Scientist: The target is a cyclase from Hymenobacter: MANPTPVHSITTHEVADFATWKKAFDAAAPIRARHGLQVHGVYSAPDNANLVTIHGEAPSLEAIQGHFADPEFHAAMKGAGVKSAPDTKMLHKHA

The starting antibody Fv, numbered sequentially along each chain, is: VH: QVQLVQSGAEVKKPGASVKVSCKASGYTFTDYFMNWVRQAPGQGLEWMGDIDLKNGNTQYDKKFQGRVTMTRDTSISTAYMELSRLRSDDTAVYYCARAPIRRDDVGYFDVWGQGTTVTVSS VL: DIQMTQSPSFLSASVGDRVTITCRASQGILSKLAWYQQKPEKAPKRLIYAASSLSSGVPSRFSGSGSGTEFTLTISSLQPEDFATYYCQQFDGVWWTFGQGTKLEIK

Folding the sequences together gives this model.
Amino acid sequence: MANPTPVHSITTHEVADFATWKKAFDAAAPIRARHGLQVHGVYSAPDNANLVTIHGEAPSLEAIQGHFADPEFHAAMKGAGVKSAPDTKMLHKHA
Amino acid sequence: QVQLVQSGAEVKKPGASVKVSCKASGYTFTDYFMNWVRQAPGQGLEWMGDIDLKNGNTQYDKKFQGRVTMTRDTSISTAYMELSRLRSDDTAVYYCARAPIRRDDVGYFDVWGQGTTVTVSS
Amino acid sequence: DIQMTQSPSFLSASVGDRVTITCRASQGILSKLAWYQQKPEKAPKRLIYAASSLSSGVPSRFSGSGSGTEFTLTISSLQPEDFATYYCQQFDGVWWTFGQGTKLEIK
Repeated sequence: MANPTPVHSITTHEVADFATWKKAFDAAAPIRARHGLQVHGVYSAPDNANLVTIHGEAPSLEAIQGHFADPEFHAAMKGAGVKSAPDTKMLHKHA
Repeated sequence: QVQLVQSGAEVKKPGASVKVSCKASGYTFTDYFMNWVRQAPGQGLEWMGDIDLKNGNTQYDKKFQGRVTMTRDTSISTAYMELSRLRSDDTAVYYCARAPIRRDDVGYFDVWGQGTTVTVSS
Repeated sequence: DIQMTQSPSFLSASVGDRVTITCRASQGILSKLAWYQQKPEKAPKRLIYAASSLSSGVPSRFSGSGSGTEFTLTISSLQPEDFATYYCQQFDGVWWTFGQGTKLEIK
């Protein structure tokens, strides 16, 4: 099916400091809005407050790719203190 | 003409520090990220870290965290990488490489310095 | 961490051959992959970015394809100057990882 079915993302990465990362993450909301991304949840692991998982939704894979290719996104993430390569799952929601 | 020119080869003893410079010309220095990549003899490329040349923010691969410092001097368009407490397995060629910020090739290293050979011998 | 695995590690081919080098990511990276060429004692040179975009000044015999986890670099007609080591690199907007390299020898 070639329609723009929404794509959910589950991204996990470790950050240097959650509060610092969260401030940068919140400030990046205009970048996400430009690409039509919604954030449904931001989570931390009970045994590691700096292991962060983000549940997002975009109108298409192209929208997610456009967001990641946005130079402002890269700059924002560098200031946020991400310490590990993100583990990102691109998903269709069924329930 | 866009180019990155690095400082000359260094020979160091274990325990010493080395500071490699990377001077940029032919473009607006602060419009790019600067990355440092090393290559041990006969080995592949190893990313060490990067610096945002506008604000000085860095991120380092954890293998080098605590031993590497990346800085810049925007007045002379020069980036620096300093590696401390050198060991023999730090013998390598060290490259600077710029990454575009505001283009469709953002994040991909488009221009590399010529490399700086650092030899650490006991 | 995303691991990038290249195959083959070593390749020998003749001038005029079509050569394909493969890069596999341990997880999906969309199209966020570059290919570099490194000749002995020289700095790497970028060939391809965003999986399939040819860098300026790179001969058209080089092409890239793939998305997700499987990517290829193709040289359509191998030339003597193509003797080099080839590296793939992912960039997920935050982090960089290189493949281990593919050494190409021209017979």

Colleague: Every structure and binding outcome here is a computational prediction, and none comes from an assay.

Scientist: Would the antibody bind better or worse after VL D92Y?

Colleague: Worse, by prediction. This CDR-L3 change swaps a small acid for a bulky aromatic ring. Neither version can be placed reliably on the target, so contacts offer no explanation. The start remains our reference.

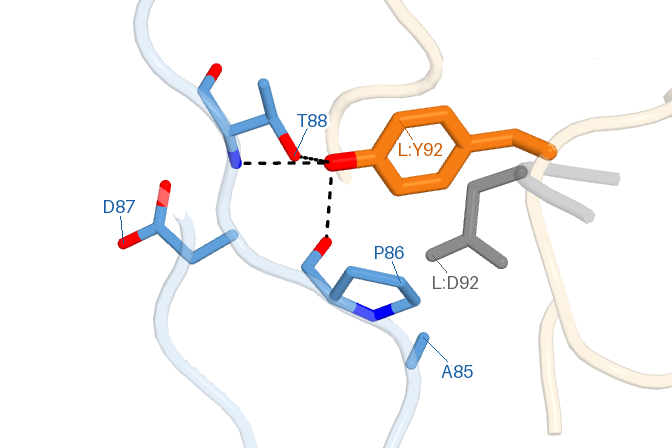
VL D92Y near target A85, P86, D87 and T88, with the old side chain gray, the new one orange and target residues blue. The close-ups each come from a single predicted structure, whose polar contacts are dashed; the text follows the consensus of the predictions, so the two can differ.

Scientist: How does VH I101L affect recognition of the target?

Colleague: Predicted recognition improves, and this becomes the reference. The complex now has a credible arrangement, though the CDR-H3 leucine only grazes target P71 and H74. Its different branching might suit the loop, but such light contact hardly explains the gain.

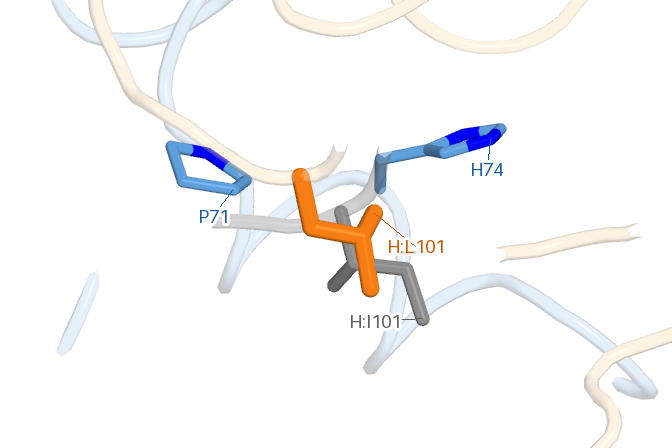
VH I101L beside target P71 and H74.

Scientist: Is VL S31N favourable or unfavourable for binding?

Colleague: Neither; it looks neutral in the model. Both polar side chains merely brush target Q65 from CDR-L1. VH N57 loses contact with target G79 at no evident cost, and serine stays.

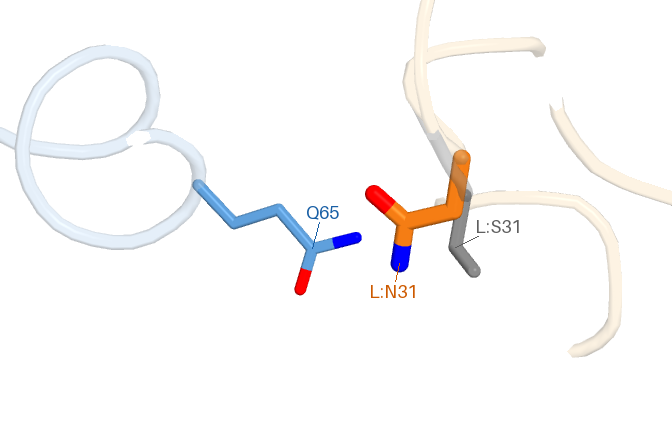
VL S31N beside target Q65.

Scientist: Does VL D92L improve or worsen binding?

Colleague: It improves predicted binding and is carried forward. The aspartate only skims target F68 and P86, whereas leucine rests against target F68 and M90, a hydrophobic patch that plausibly prefers it to a charge. VH R103 gains contact with target P71, and VL V94 with target H74. Meanwhile, VL D1 leaves target A85, and VL G93 loses a backbone hydrogen bond to target H74.

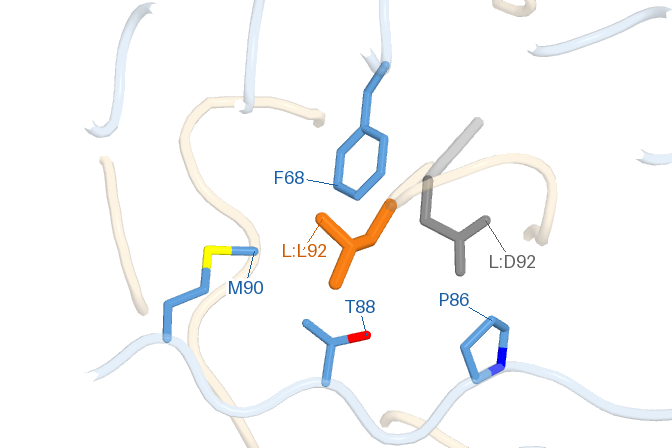
VL D92L with target F68, P86, T88 and M90.

Scientist: Does VL W95M raise, lower or preserve binding?

Colleague: It lowers predicted binding sharply. The CDR-L3 tryptophan lies against target loop residues S84, A85 and P86, and with methionine no dependable arrangement emerges. A flexible chain probably cannot replace that broad ring, which stays.

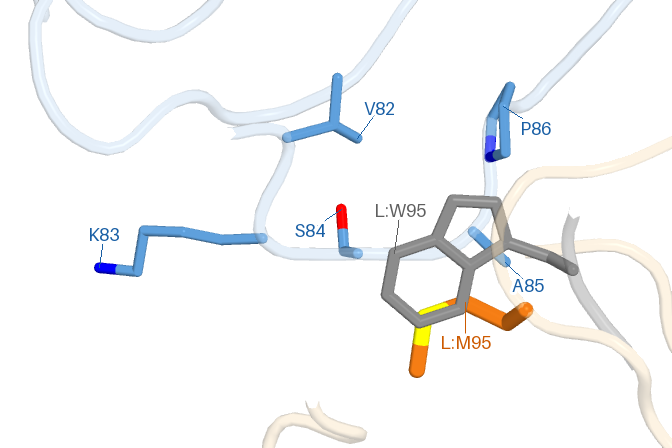
VL W95M laid onto the reference pose, with target residues V82 to P86.

Scientist: Would binding be better or worse with VH R103Y and VL S31N together?

Colleague: Worse, the model suggests, so neither is kept. In CDR-H3, arginine forms a salt bridge with target D70 and contacts target P71, despite sitting near the target's positive R34. Tyrosine lies against target R34, H35 and D70 without that bridge. VL N31 has no steady contact, and VL L92 loses target F68. Either the lost bridge or the lost packing could matter.

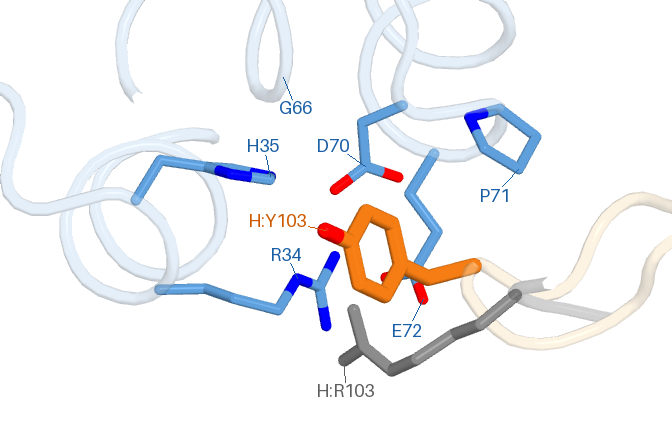
VH R103Y near target R34, H35, D70 and P71, with the reference laid onto the variant's pose.

Scientist: What do VH D50W and VL L30Y do to recognition?

Colleague: Predicted recognition suffers badly, and the reference stands. VH D50 in CDR-H2 forms a salt bridge with target K78, while VL L30 in CDR-L1 nestles against target L61, Q65, F68 and M90. The variant has no reliable placement, perhaps through losing the charge pair, crowding the leucine's site, or both.

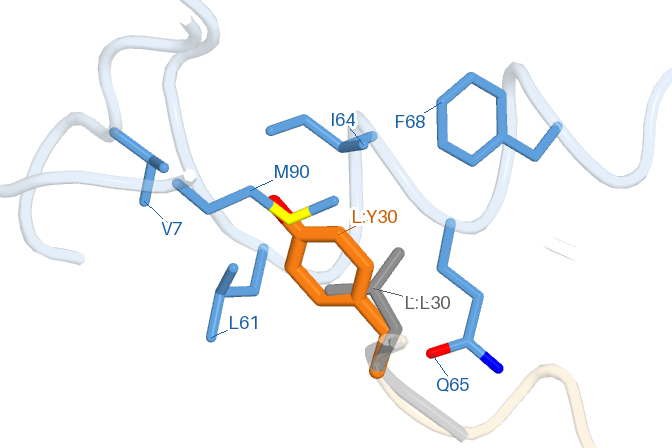
VL L30Y laid onto the reference pose, near target L61, Q65, F68 and M90.

Scientist: Is VL S31N alone favourable or unfavourable on the present reference?

Colleague: Neither; predicted binding is similar, and serine stays. Asparagine sits more closely against target Q65, VH D52 meets target K78, VL Q27 hydrogen-bonds to the target P86 backbone, and VH R103 is no longer near target R34. These bring no clear benefit. The neutral result points to VH R103Y as the likelier liability in their earlier pairing.

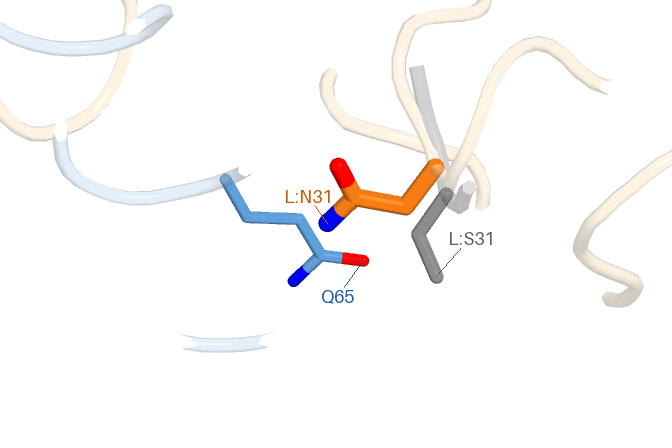
VL S31N with target Q65.

Scientist: Do VH L101I, R103Y and D105E together improve or worsen binding?

Colleague: They improve it in the prediction, and all three enter the reference. The restored VH I101 rests on target P71, which leucine only grazes. VH Y103 gives up the salt bridge and the likely repulsion from target R34, this time lying against target G66, A69 and D70. Neither acid at VH 105 makes steady contact. Isoleucine and tyrosine each appear on the poorer side of earlier comparisons, so context seems to matter, and no single change earns the credit.

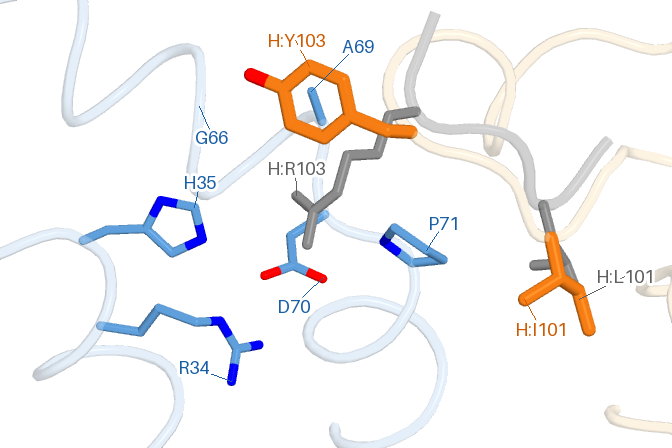
VH R103Y and L101I with target R34, G66, A69, D70 and P71.

Scientist: Do VL F91L and G93D raise, lower or preserve binding?

Colleague: They raise predicted binding, and both are kept. In this reference, both CDR-L3 positions engage target H74, phenylalanine by packing and glycine by a backbone hydrogen bond. VL L91 has no steady contact, but VL D93 meets target F68, P86 and T88, hydrogen-bonding to the threonine. VL Q27 gains a hydrogen bond to target K89, while VH I101 loosens from target P71. The new polar links to the target strand may outweigh the losses, though neither change is tested alone.

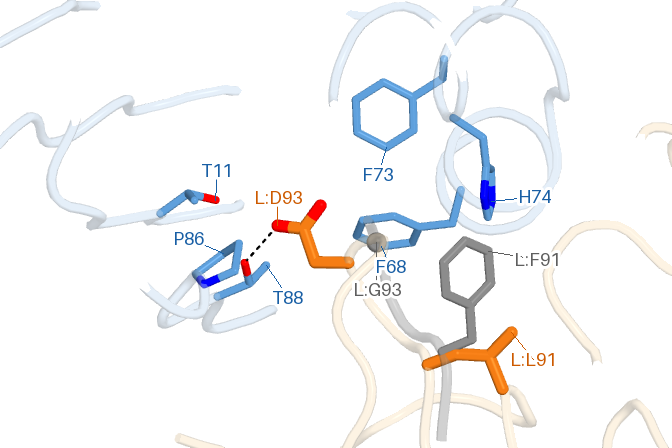
VL G93D and F91L with target F68, H74, P86 and T88.

Scientist: Would it bind better or worse after VH T58D and I101P?

Colleague: Far worse, by prediction, with no trustworthy placement, so both are dropped. VH T58 in CDR-H2 only brushes target K78, as VH I101 does target P71, which explains little. Proline might distort CDR-H3, but the added acid could also contribute.

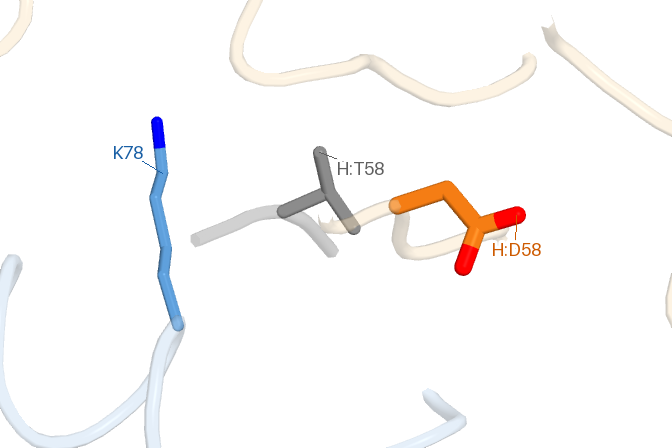
VH T58D beside target K78.

Scientist: How does recognition respond to VH Q59Y with VL S31N and D93K?

Colleague: Modelled recognition suffers greatly, no convincing complex forms, and none is retained. VH Q59 normally leans on target K78, and VL S31 skims target Q65. Lysine at VL 93 reverses the charge and probably forfeits the hydrogen bond to target T88, although the bulky tyrosine may share the blame.

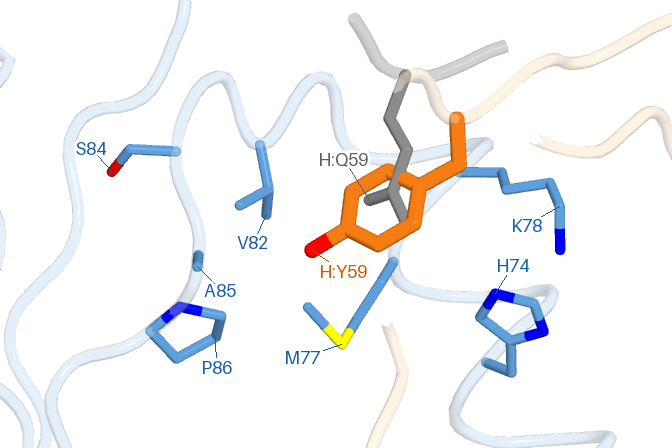
VH Q59Y with target H74, M77, K78 and nearby loop residues.

Scientist: Is the pair VH N57D and V106T favourable or unfavourable?

Colleague: Strongly unfavourable in the model, leaving the placement uncertain and the reference unchanged. VH N57 in CDR-H2 contacts target K78 and G79, and VH V106 in CDR-H3 covers target A69, P71 and H74. Both changes roughly preserve shape, so added charge or polarity is the likely problem. A nearby lysine does not guarantee that an acid helps.

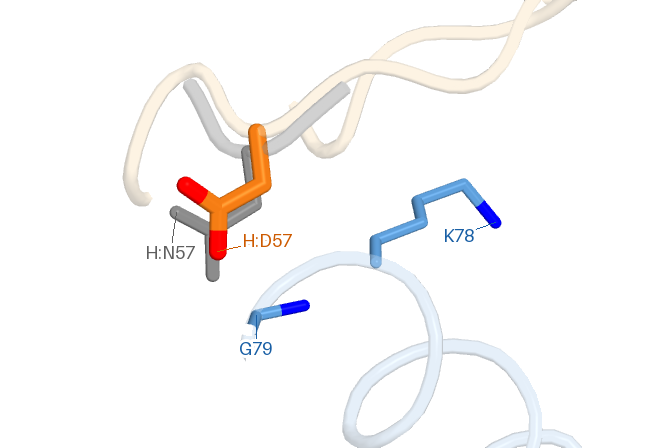
VH N57D beside target K78 and G79.

Scientist: Can you tell me whether VL W95F improves or worsens binding?

Colleague: It worsens predicted binding greatly, so tryptophan stays. Tryptophan spans target V82, S84, A85 and P86, while phenylalanine reaches target K83, S84 and A85. The hydrogen bonds from VL Q27 to target K89 and VL D93 to target T88 disappear, and VH V106 leaves target A69. The larger ring may help position the wider interface.

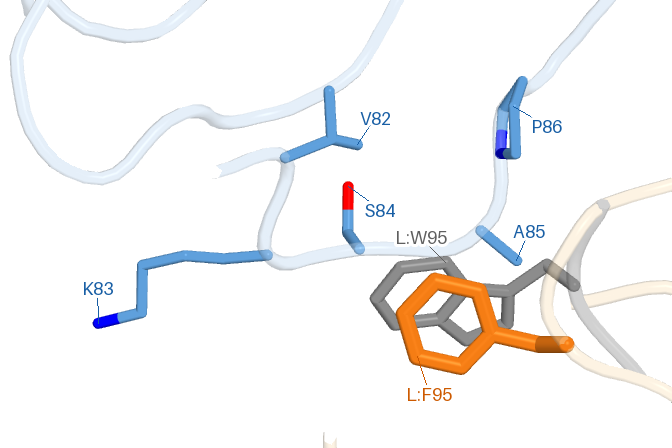
VL W95F with target residues V82 to P86.

Scientist: Do VL Q27E and W95H raise, lower or preserve binding?

Colleague: They lower expected binding steeply, giving no reliable arrangement, and are set aside. VL Q27 in CDR-L1 hydrogen-bonds to target K89 and the target T88 backbone; glutamate could pair with lysine but lacks the amide donor. Histidine covers less surface than tryptophan, which fits the other replacements at VL 95, though its share is not isolated.

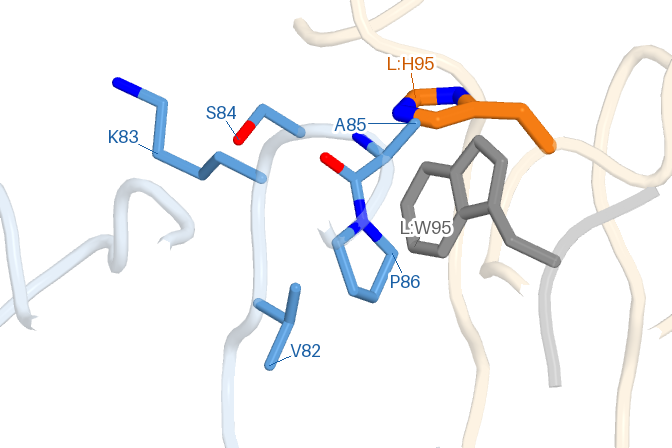
VL W95H laid onto the reference pose, with target residues V82 to P86.

Scientist: Would binding be better or worse after VH I51P?

Colleague: Much worse, according to the prediction, so isoleucine stays. It only grazes target K78 from CDR-H2, and proline makes no steady contact. VL V94 gains contact with that lysine, but VH N57 loses it, and VL D93 loses its packing against target T88. Proline probably disturbs the backbone supporting neighbouring contacts.

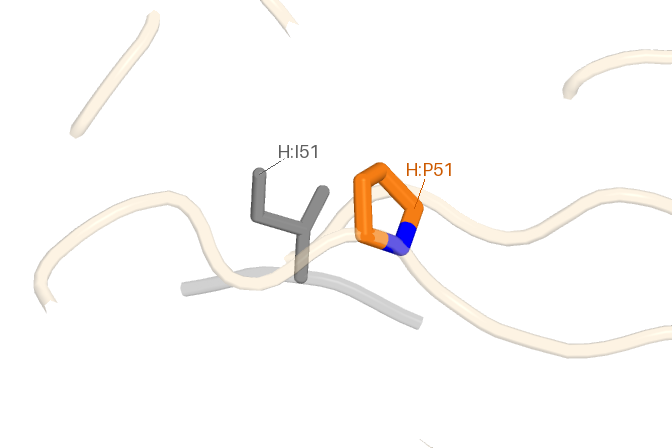
A close-up of VH I51P.

Scientist: Which design comes out best overall?

Colleague: The one carrying VH R103Y and D105E with VL F91L, D92L and G93D. Its interface is confidently modelled, and it is predicted to bind far better than the start.

Its sequence is: VH: QVQLVQSGAEVKKPGASVKVSCKASGYTFTDYFMNWVRQAPGQGLEWMGDIDLKNGNTQYDKKFQGRVTMTRDTSISTAYMELSRLRSDDTAVYYCARAPIRYDEVGYFDVWGQGTTVTVSS VL: DIQMTQSPSFLSASVGDRVTITCRASQGILSKLAWYQQKPEKAPKRLIYAASSLSSGVPSRFSGSGSGTEFTLTISSLQPEDFATYYCQQLLDVWWTFGQGTKLEIK

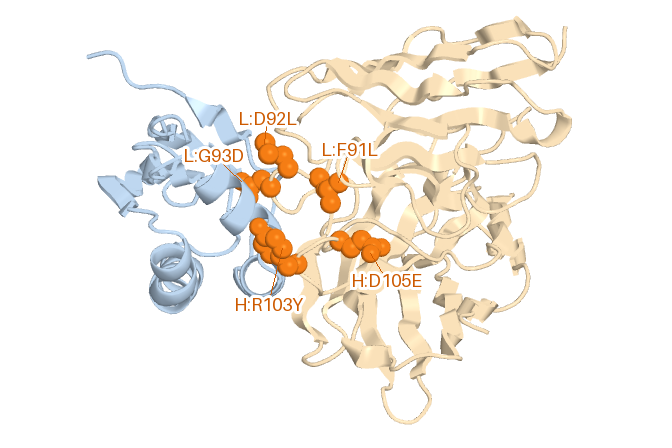
The whole final complex, with the target pale blue, the binder pale orange and side chains that differ from the start as orange spheres.

Scientist: What does this target want from a binder?

Colleague: The predictions favour leucines at VL 30 and 92 against target F68 and M90, VL V94 against target F73, H74 and M77, and tryptophan at VL 95 across the target loop from V82 to P86. Polar VL Q27 and D93 supply hydrogen bonds to the target strand at T88 and K89.

They also favour an acid at VH 50 for target K78, surrounded by uncharged VH F33, N57 and Q59. Aromatic VH Y103, alongside VH I101 and E105, covers target G66 and A69, and nonpolar VH V106 extends that contact. Framework VH Q65 hydrogen-bonds to the target K83 backbone.

They argue against smaller residues at VL 95 and proline at VH 51. Less certainly, since these come only in combinations, they discourage proline at VH 101, bulky rings at VH 50 or VL 30, lysine at VL 93, and added charge or polarity at VH 57 or 106.